# Side-chain replacements in a nanobody against a Bacteroidota sorting domain protein

A loop glycine marks this site on the target, a secretion system C-terminal sorting domain-containing protein from Bacteroidota. Lacking a side chain, it leaves bare backbone beside a hydrophobic valine and isoleucine.

Target: MKLLYKIFLLAMLPLGFMVQDVKAQNVEQQRTLSTSDKKMIAYPIPANSAVYFKISVALRNEAKTVELVNVIGKTVAIQNINADGNDIVFGGLNQLPEGIYIGVMKNTEGKIIQTTKLMIQH

Starting nanobody: QVQLVETGGGLVQAGGSLRLSCATSGFISDNAMMGWYRQAPGKERELVASILLGEVTFYADSVKGRFTISRDNAKNTISLEMNSLKPDDTAVYYCNIKDLGGSGQDNWGQGTQVTVSS

The two are predicted to dock like this:
């Protein structure tokens, strides 16, 4: 009776080590996924009248705004990132000159955390 | 206020190469867009190349494949490597820094002359 109980307790210890290994692997996997999954994608390229920004879940937790910036660094539009999870949209692009623009993502401190290039053609 | 000094300009024969450098005095924000502009006689200043967050954001079509913008974080400098130079590249070249996170204030250097002889 007591010996069988001790054998049972020792058998449970290997499961504890497996759980810790899985947890350590999950932390490493989470770090790797978080690093590789942080991106902002603009579409369509080229954009005509509107452009959409798809933002990864990891970036949404840090991000506050997306700005549309021209090649000389002037901000031409700003959108807040909201909790609804929808892609960010900039419309009315037909009023902007054709050319290269930069989507600039900022955090709550105003620091740039992500950029992506896009082309506007009418 | 950040002060900018361009160096590396000069006279070069067509087909030659030059490397421009922009030394900066003072802190450069991580939000800074940095660029090289040029102005030829009788023409408006034009953007040649720009970089933001260590990524190239723009090259003018007339310089693609010939010019390379780069940033040296250790030396706090921005460079423009110019290869296969043409007479049409003759201009005063200006370094520019624009803080996208602050007031949007532009900082300009005094410029350096590049002359490409045929």
């Amino acid at each position: 009776m007591k010996l069988l109980y001790k054998i049972f307790l020792l058998a449970m210890l290997p499961l504890g080590f497996m759980v810790q290994d899985v947890k350590a692997q999950n932390v490493e996997q989470q770090r790797t996924l978080s690093t590789s999954d942080k991106k902002m994608i603009a579409y369509p390229i080229p954009a005509n009248s509107a452009v959409y920004f798809k933002i990864s879940v990891a970036l949404r937790n840090e991000a506050k705004t997306v700005e549309l910036v021209n090649v000389i660094g002037k901000t031409v539009a700003i959108q807040n990132i909201n909790a609804d999870g929808n892609d960010i949209v900039f419309g009315g692009l037909n009023q902007l000159p054709e050319g290269i623009y930069i989507g600039v993502m900022k955090n709550t401190e105003g620091k740039i955390i992500q950029t992506t290039k896009l082309m506007i053609q009418h | 206020q950040v002060q900018l000094v361009e160096t590396g300009g000069g006279l070069v024969q067509a087909g030659g190469s030059l490397r421009l450098s922009c030394a900066t005095s003072g802190f450069i924000s991580d939000n800074a867009m940095m660029g090289w502009y040029r102005q030829a006689p009788g023409k408006e200043r034009e953007l040649v190349a720009s970089i933001l967050l260590g990524e190239v954001t723009f090259y003018a079509d007339s310089v693609k494949g010939r010019f390379t913008i780069s940033r040296d974080n250790a030396k706090n400098t921005i460079s423009l490597e110019m290869n296969s130079l043409k007479p049409d590249d003759t201009a005063v070249y200006y370094c520019n820094i624009k803080d996208l996170g602050g007031s949007g204030q532009d900082n300009w250097g005094q410029g350096t002359q590049v002359t490409v002889s045929s």

All structures and binding effects here are computed, not measured. Numbering runs sequentially along each chain and follows no antibody scheme.

Initially, binder Leu47 and Phe58 meet target Val71, binder Tyr37 meets target Ile72, and binder Met33, Lys98 and Leu100 surround target Gly73. All three binding loops, the CDRs, reach target Ile112. Each mutant is made from and compared with the baseline, the best binder so far.

## Asn31 to Asp, Ala32 to Phe, Leu53 to Pro

Predicted affinity for this mutant goes up sharply. Binder Asp31 stays against target Ile112 but loses asparagine's hydrogen bonds to the Gly110 and Ile112 backbone. Binder position 53 moves from target Ile112 to Ile102, while position 32 still makes no lasting contact.

The pose shifts: binder Ser50 now hydrogen-bonds to the target's Val71 backbone, and binder Met33 and Leu47 reach target Ile72. Binder Thr57, Phe58 and Leu100 release target Ile102, Ile100 and Ile112, respectively. Rigid proline may settle CDR2 in a better position, although no replacement is isolated. All three are carried forward.

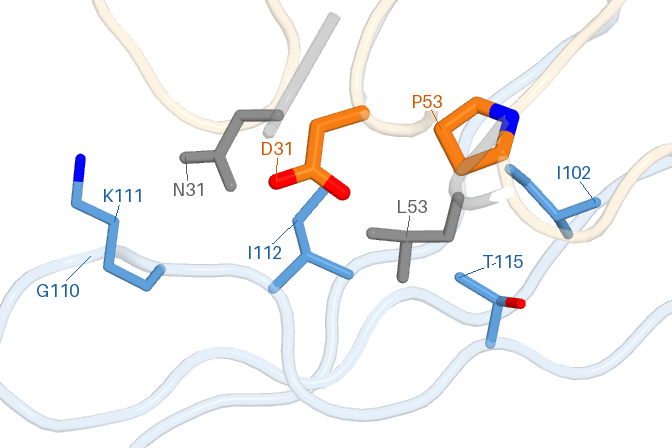
Asn31 to Asp and Leu53 to Pro, old side chains gray and new orange, with target Ile102, Gly110 and Ile112 in blue. Only one of the repeated predictions is pictured each time, with dashes for its possible hydrogen bonds; the description keeps to bonds found in a majority of the models.

## Met33 to Ala, Met34 to Val, Phe58 to Tyr

This binder is predicted to bind more strongly than the baseline. Its Ala33 gives up methionine's packing against target Ile72 and only grazes Gly73. Binder Tyr58 keeps an aromatic ring on target Val71, and position 34 stays outside the interface. These contacts do not explain the gain. The mutant becomes the baseline.

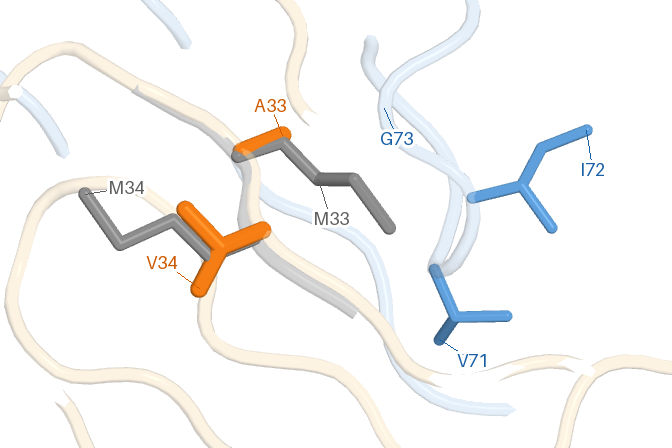
Met33 to Ala and Met34 to Val, with target Val71, Ile72 and Gly73.

## Pro53 to Tyr, Leu100 to Tyr, Gly101 to Ala

The computed effect on binding is strongly unfavorable. No reliable pose emerges. Tyrosines may be too bulky where binder Pro53 met target Ile102 and binder Leu100 met target Gly73. The baseline stands.

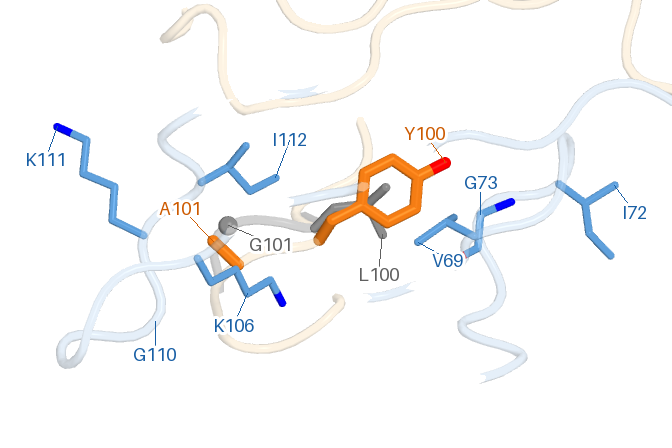
Leu100 to Tyr and Gly101 to Ala, with target Gly73 and Ile112.

## Ser50 to Ile, Tyr58 to Leu, Leu100 to Thr

With these replacements, affinity is expected to decrease greatly, so none is kept. The new contacts are uncertain, but isoleucine lacks the hydroxyl that lets binder Ser50 bond to the target's Val71 backbone.

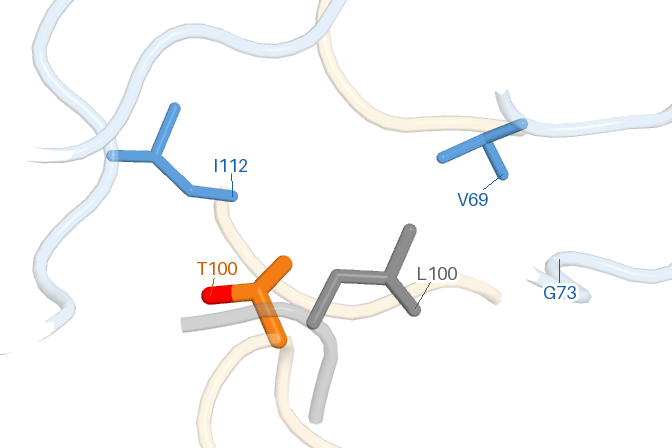
Leu100 to Thr, overlaid on the baseline pose, with target Val69, Gly73 and Ile112.

## Ser50 to Thr, Thr57 to Phe, Gly101 to Phe

As a result of these replacements, much predicted affinity is lost. The binder cannot be placed confidently. Its Thr57 and Gly101 only brushed the target, and those margins may not accommodate aromatic rings. The baseline is unchanged.

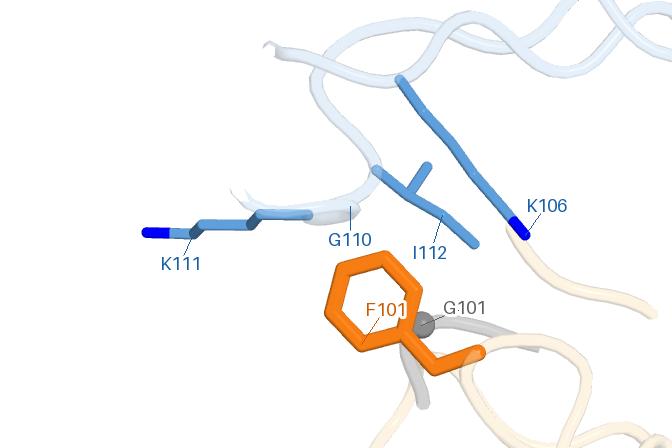
Gly101 to Phe, with target Gly110, Lys111 and Ile112.

## Pro53 to Arg, Lys98 to Tyr, Leu100 to Ile

Predicted affinity falls steeply, and the mutant is dropped. Its pose is unresolved. Possible costs include placing a charge beside target Ile102 and removing binder Lys98's hydrogen bond to the target's Ile72 backbone.

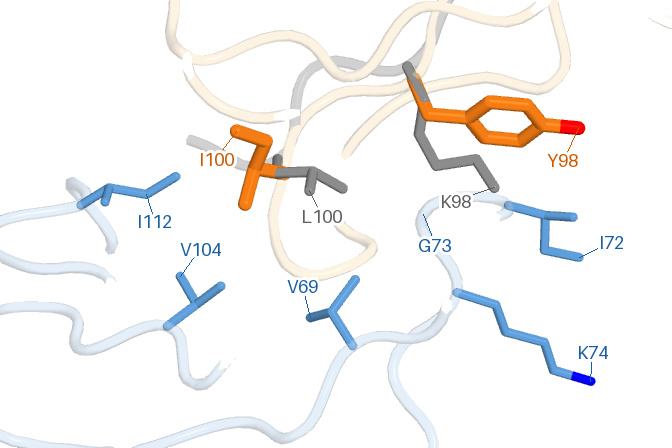
Lys98 to Tyr and Leu100 to Ile, overlaid on the baseline pose, with target Ile72 and Gly73.

## Asp31 to Phe, Leu100 to Arg, Gly101 to Asn

This mutant is modelled to bind more weakly than the baseline, which stays. Binder Phe31 and Asn101 make no lasting contact, and Arg100 keeps its backbone bond to target Lys106 but leaves Gly73.

In the shifted pose, binder Phe32 gains target Val69, Val104 and Ile112. That apparently cannot offset the losses, which include binder Pro53 on target Ile102, binder Val56 on target Lys117, and binder Lys98's hydrogen bond.

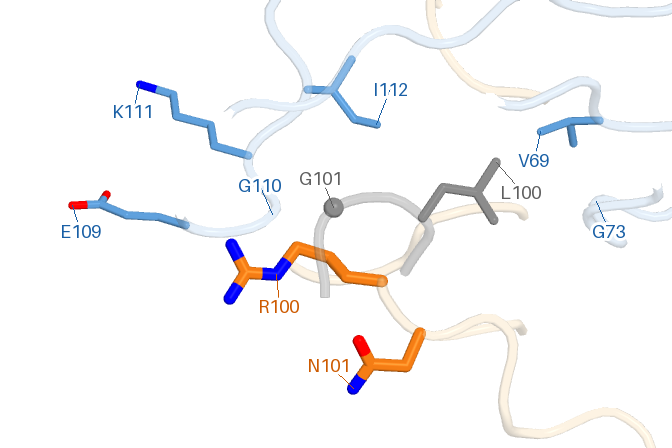
Leu100 to Arg and Gly101 to Asn, with target Gly73 and Ile112.

## Ala33 to Met, Pro53 to His, Gly54 to Phe

The prediction for binding is very unfavorable. Binder Met33 reaches target Val71 and Gly73, binder His53 trades target Ile102 for Ile112 and Thr115, and binder Phe54 finds no steady partner. Binder Leu47 leaves target Ile72, and the hydrogen bonds from binder Ser50 and Lys98 disappear, suggesting a poorer grip on the loop. Nothing is retained.

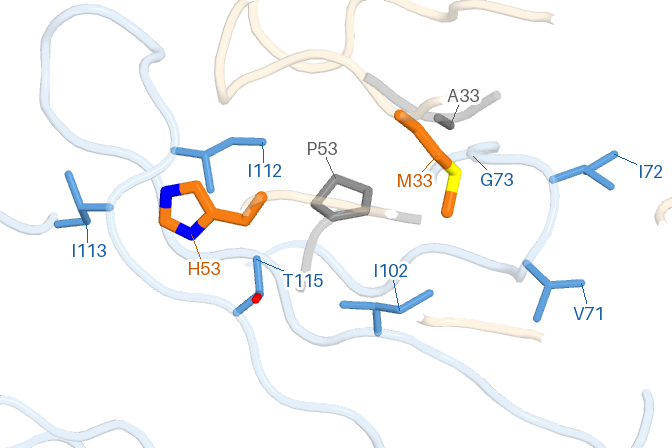
Ala33 to Met and Pro53 to His, with target Val71, Gly73, Ile112 and Thr115.

## Gly54 to Asn, Tyr58 to His, Leu100 to Ile

Here affinity is expected to decrease. Yet binder Asn54 gains hydrogen bonds to target Thr115, and binder Ile100 adds packing against target Val69, Val104 and Ile112. Binder His58 remains on target Val71. Its more polar ring, or binder Pro53's departure from target Ile102, may outweigh the additions. The baseline holds.

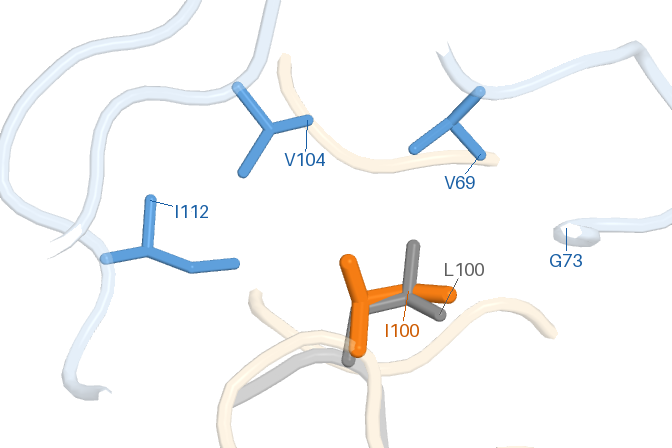
Leu100 to Ile, with target Val69, Gly73, Val104 and Ile112.

## Ala33 to Ser, Leu100 to Val, Gly101 to Gln

These replacements cost much of the computed affinity and are discarded. Binder Val100 leaves target Gly73 to pack against Lys106 and bond to Thr75, while binder Ser33 and Gln101 only skim the surface. The drop may reflect binder Tyr37 and Lys98 losing target Ile72, and binder Pro53 losing target Ile102.

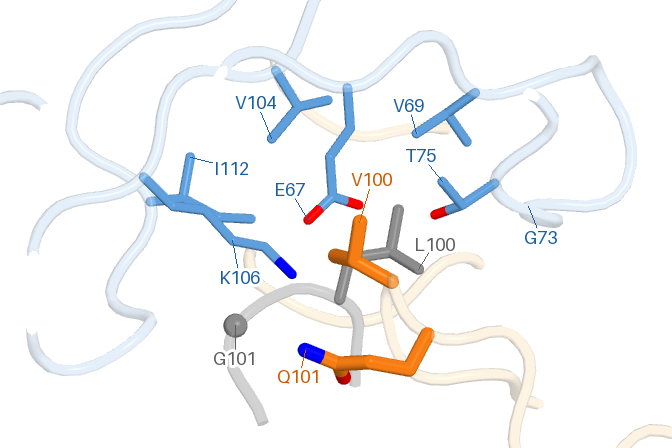
Leu100 to Val and Gly101 to Gln, with target Gly73, Thr75 and Lys106.

## Asp31 to Asn, Pro53 to Leu, Val56 to Thr

Predicted affinity goes far down, leaving the baseline in place. All three positions keep their partners, and binder Leu53 even adds target Thr115. The contacts offer no explanation, though proline's backbone restraint may matter.

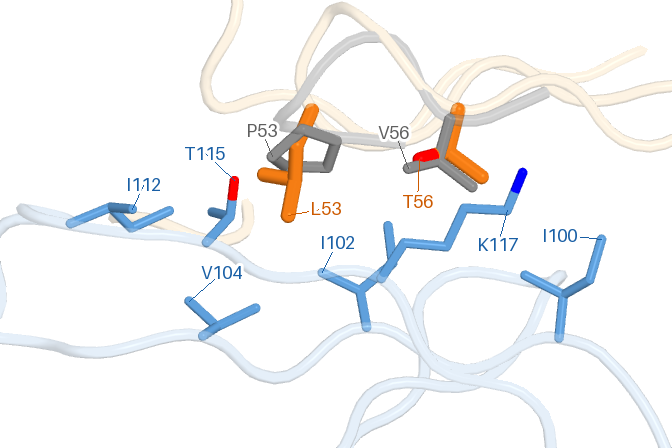
Pro53 to Leu and Val56 to Thr, with target Ile102, Thr115 and Lys117.

## Leu52 to Asp, Gly54 to Ala, Leu100 to Phe

This binder is predicted to bind far more weakly and is set aside. It has no dependable pose. Binder Leu52 lay against target Val71 and Ile102, where burying a charged aspartate would probably be costly.

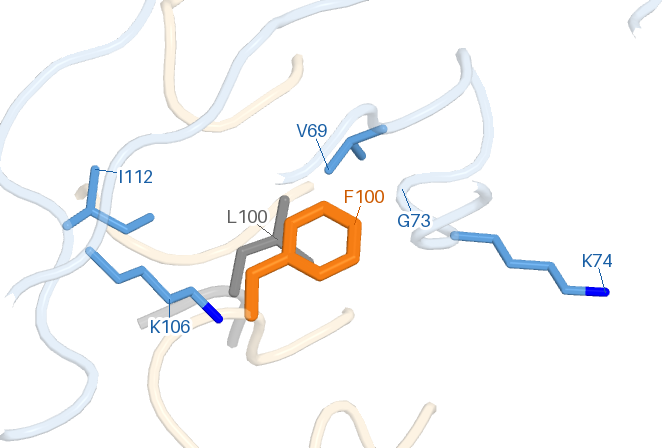
Leu100 to Phe, overlaid on the baseline pose, with target Gly73 and Lys106.

## Pro53 to Leu, Glu55 to Asp, Gln105 to Ala

The modelled effect on binding is highly unfavorable. Binder Leu52 and Leu53 both lose target Ile102, with the latter resting on Thr115. Binder positions 55 and 105 have no steady contact before or after, so suspicion falls on removing proline. The baseline remains.

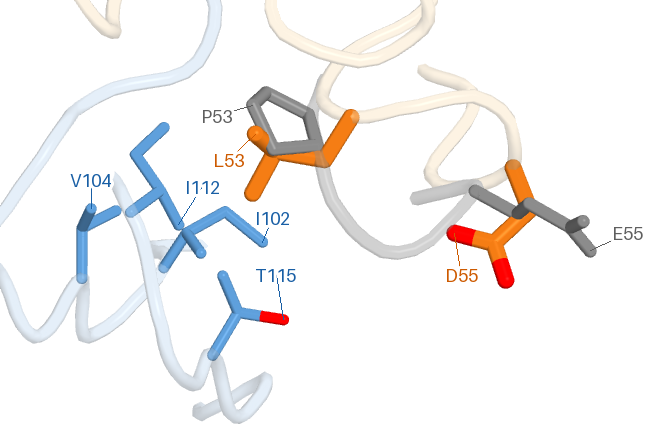
Pro53 to Leu and Glu55 to Asp, with target Ile102 and Thr115.

## Val56 to Trp, Thr57 to Gln, Lys98 to Thr

With this set, affinity is expected to decrease sharply, so it is not adopted. Binder Trp56 retains target Ile102 and Lys117, while binder Gln57 loses a faint contact. Binder Thr98, probably too short, loses the bond to target Ile72's backbone, and binder Leu100 slips off target Gly73.

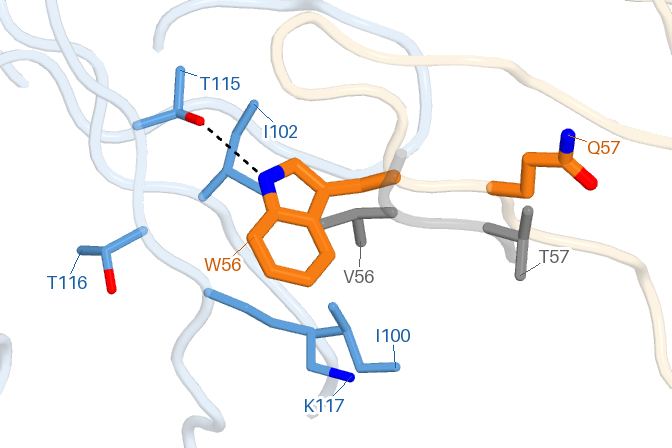
Val56 to Trp and Thr57 to Gln, with target Ile100, Ile102 and Lys117.

## Pro53 to Asp, Val56 to Phe, Leu100 to Gln

A great deal of predicted affinity is lost, and the baseline stays. The geometry is uncertain, but aspartate and glutamine may be too polar to replace the packing against target Ile102 and Gly73.

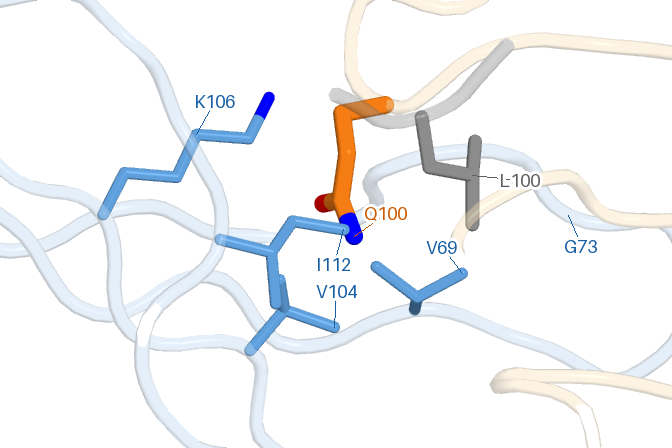
Leu100 to Gln, overlaid on the baseline pose, with target Gly73 and Lys106.

## Leu52 to Asn, Leu100 to Met, Gly101 to Asp

Predicted affinity plunges, and nothing is carried forward. No convincing pose is found. Although neutral, asparagine at binder position 52 may, like aspartate, be too polar for target Val71 and Ile102.

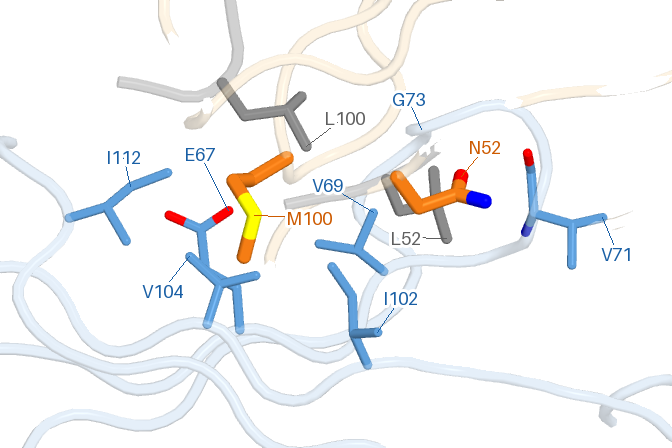
Leu52 to Asn and Leu100 to Met, overlaid on the baseline pose, with target Val71, Gly73 and Ile102.

## Ser50 to Ile, Leu52 to Gln, Lys98 to His

This mutant is computed to bind much more weakly than the baseline, which is kept. Its placement is unclear. It replaces the serine and lysine that bond to the target loop's backbone and makes position 52 polar, and any of these could hurt.

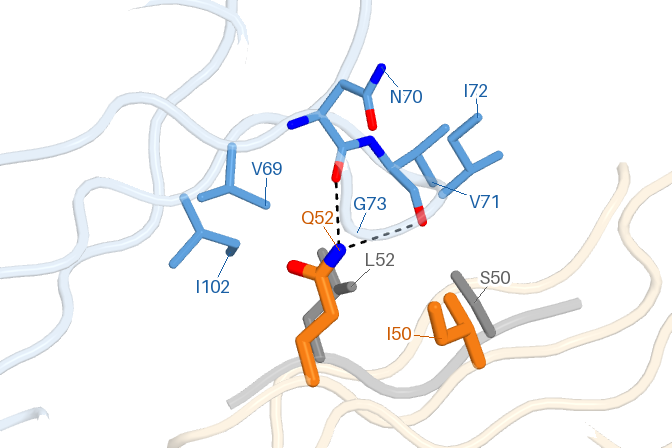
Ser50 to Ile and Leu52 to Gln, with target Val71, Ile72 and Ile102.

## Pro53 to Ser, Val56 to Ile, Tyr58 to Lys

The binding prediction is strongly unfavorable, and the mutant is rejected. There is no trustworthy pose, but serine may loosen CDR2, and lysine may cover target Val71 less well than an aromatic ring.

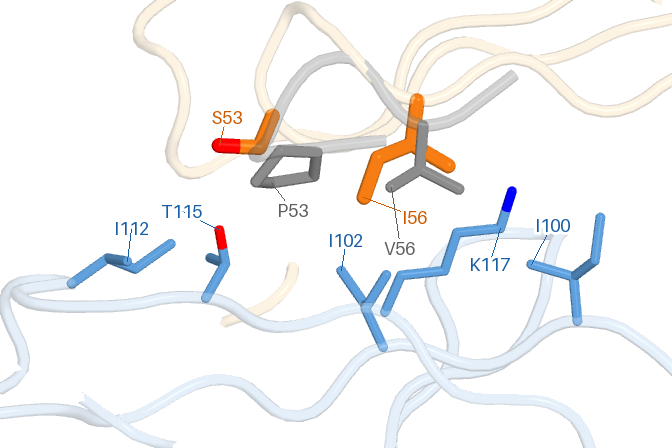
Pro53 to Ser and Val56 to Ile, overlaid on the baseline pose, with target Ile102 and Lys117.

## Gly54 to Trp, Tyr58 to Ile, Gly101 to Arg

After these replacements, affinity is expected to decrease greatly, so the baseline stands. The pose remains undetermined. Large side chains may crowd places where the binder's glycines grazed target Thr115 and the Gly110 to Ile112 loop.

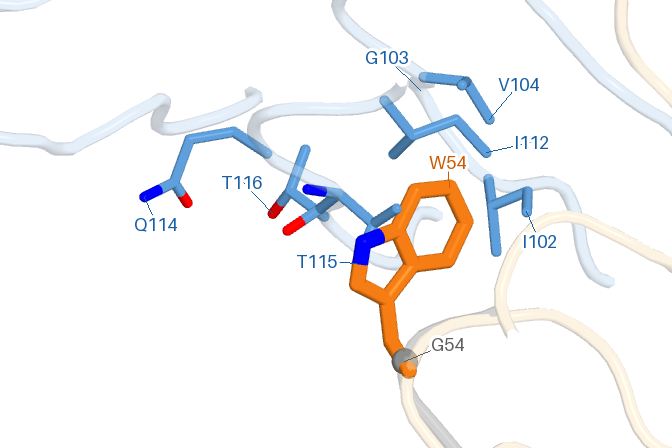
Gly54 to Trp, overlaid on the baseline pose, with target Ile102 and Thr115.

## What this target wants from a binder

The best design is the second mutant, with far better predicted binding than the start. It carries Asp31, Phe32, Ala33, Val34, Pro53 and Tyr58.

Final nanobody: QVQLVETGGGLVQAGGSLRLSCATSGFISDDFAVGWYRQAPGKERELVASILPGEVTYYADSVKGRFTISRDNAKNTISLEMNSLKPDDTAVYYCNIKDLGGSGQDNWGQGTQVTVSS

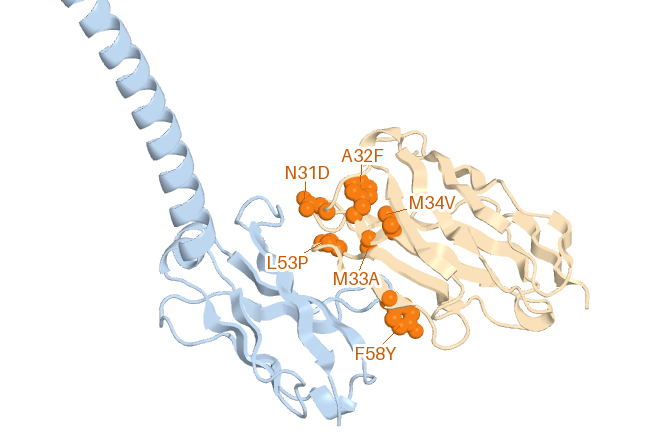
The final complex, target pale blue and binder pale orange, with side chains that differ from the start as orange spheres.

Because replacements always come in groups, preferences at single positions are inferences. The predictions favor covering target Val71 and Ile72 with aromatic and aliphatic side chains, here binder Tyr37, Leu47, Leu52 and Tyr58. They also favor hydrogen-bond donors for that loop's backbone: a small serine at binder position 50 and a long lysine at 98. Binder Leu100 lies over target Gly73 and bonds through its backbone to Lys106, while binder Asp31 rests on target Ile112.

Around target Ile102, the predictions favor the binder's nonpolar Leu52, Pro53 and Val56. They disfavor polar residues at binder position 52, replacing Ser50, Pro53 or Lys98, and enlarging Gly54 or Gly101. Extra contacts at the margins bring no predicted benefit when the hold on the target's glycine loop or Ile102 is loosened.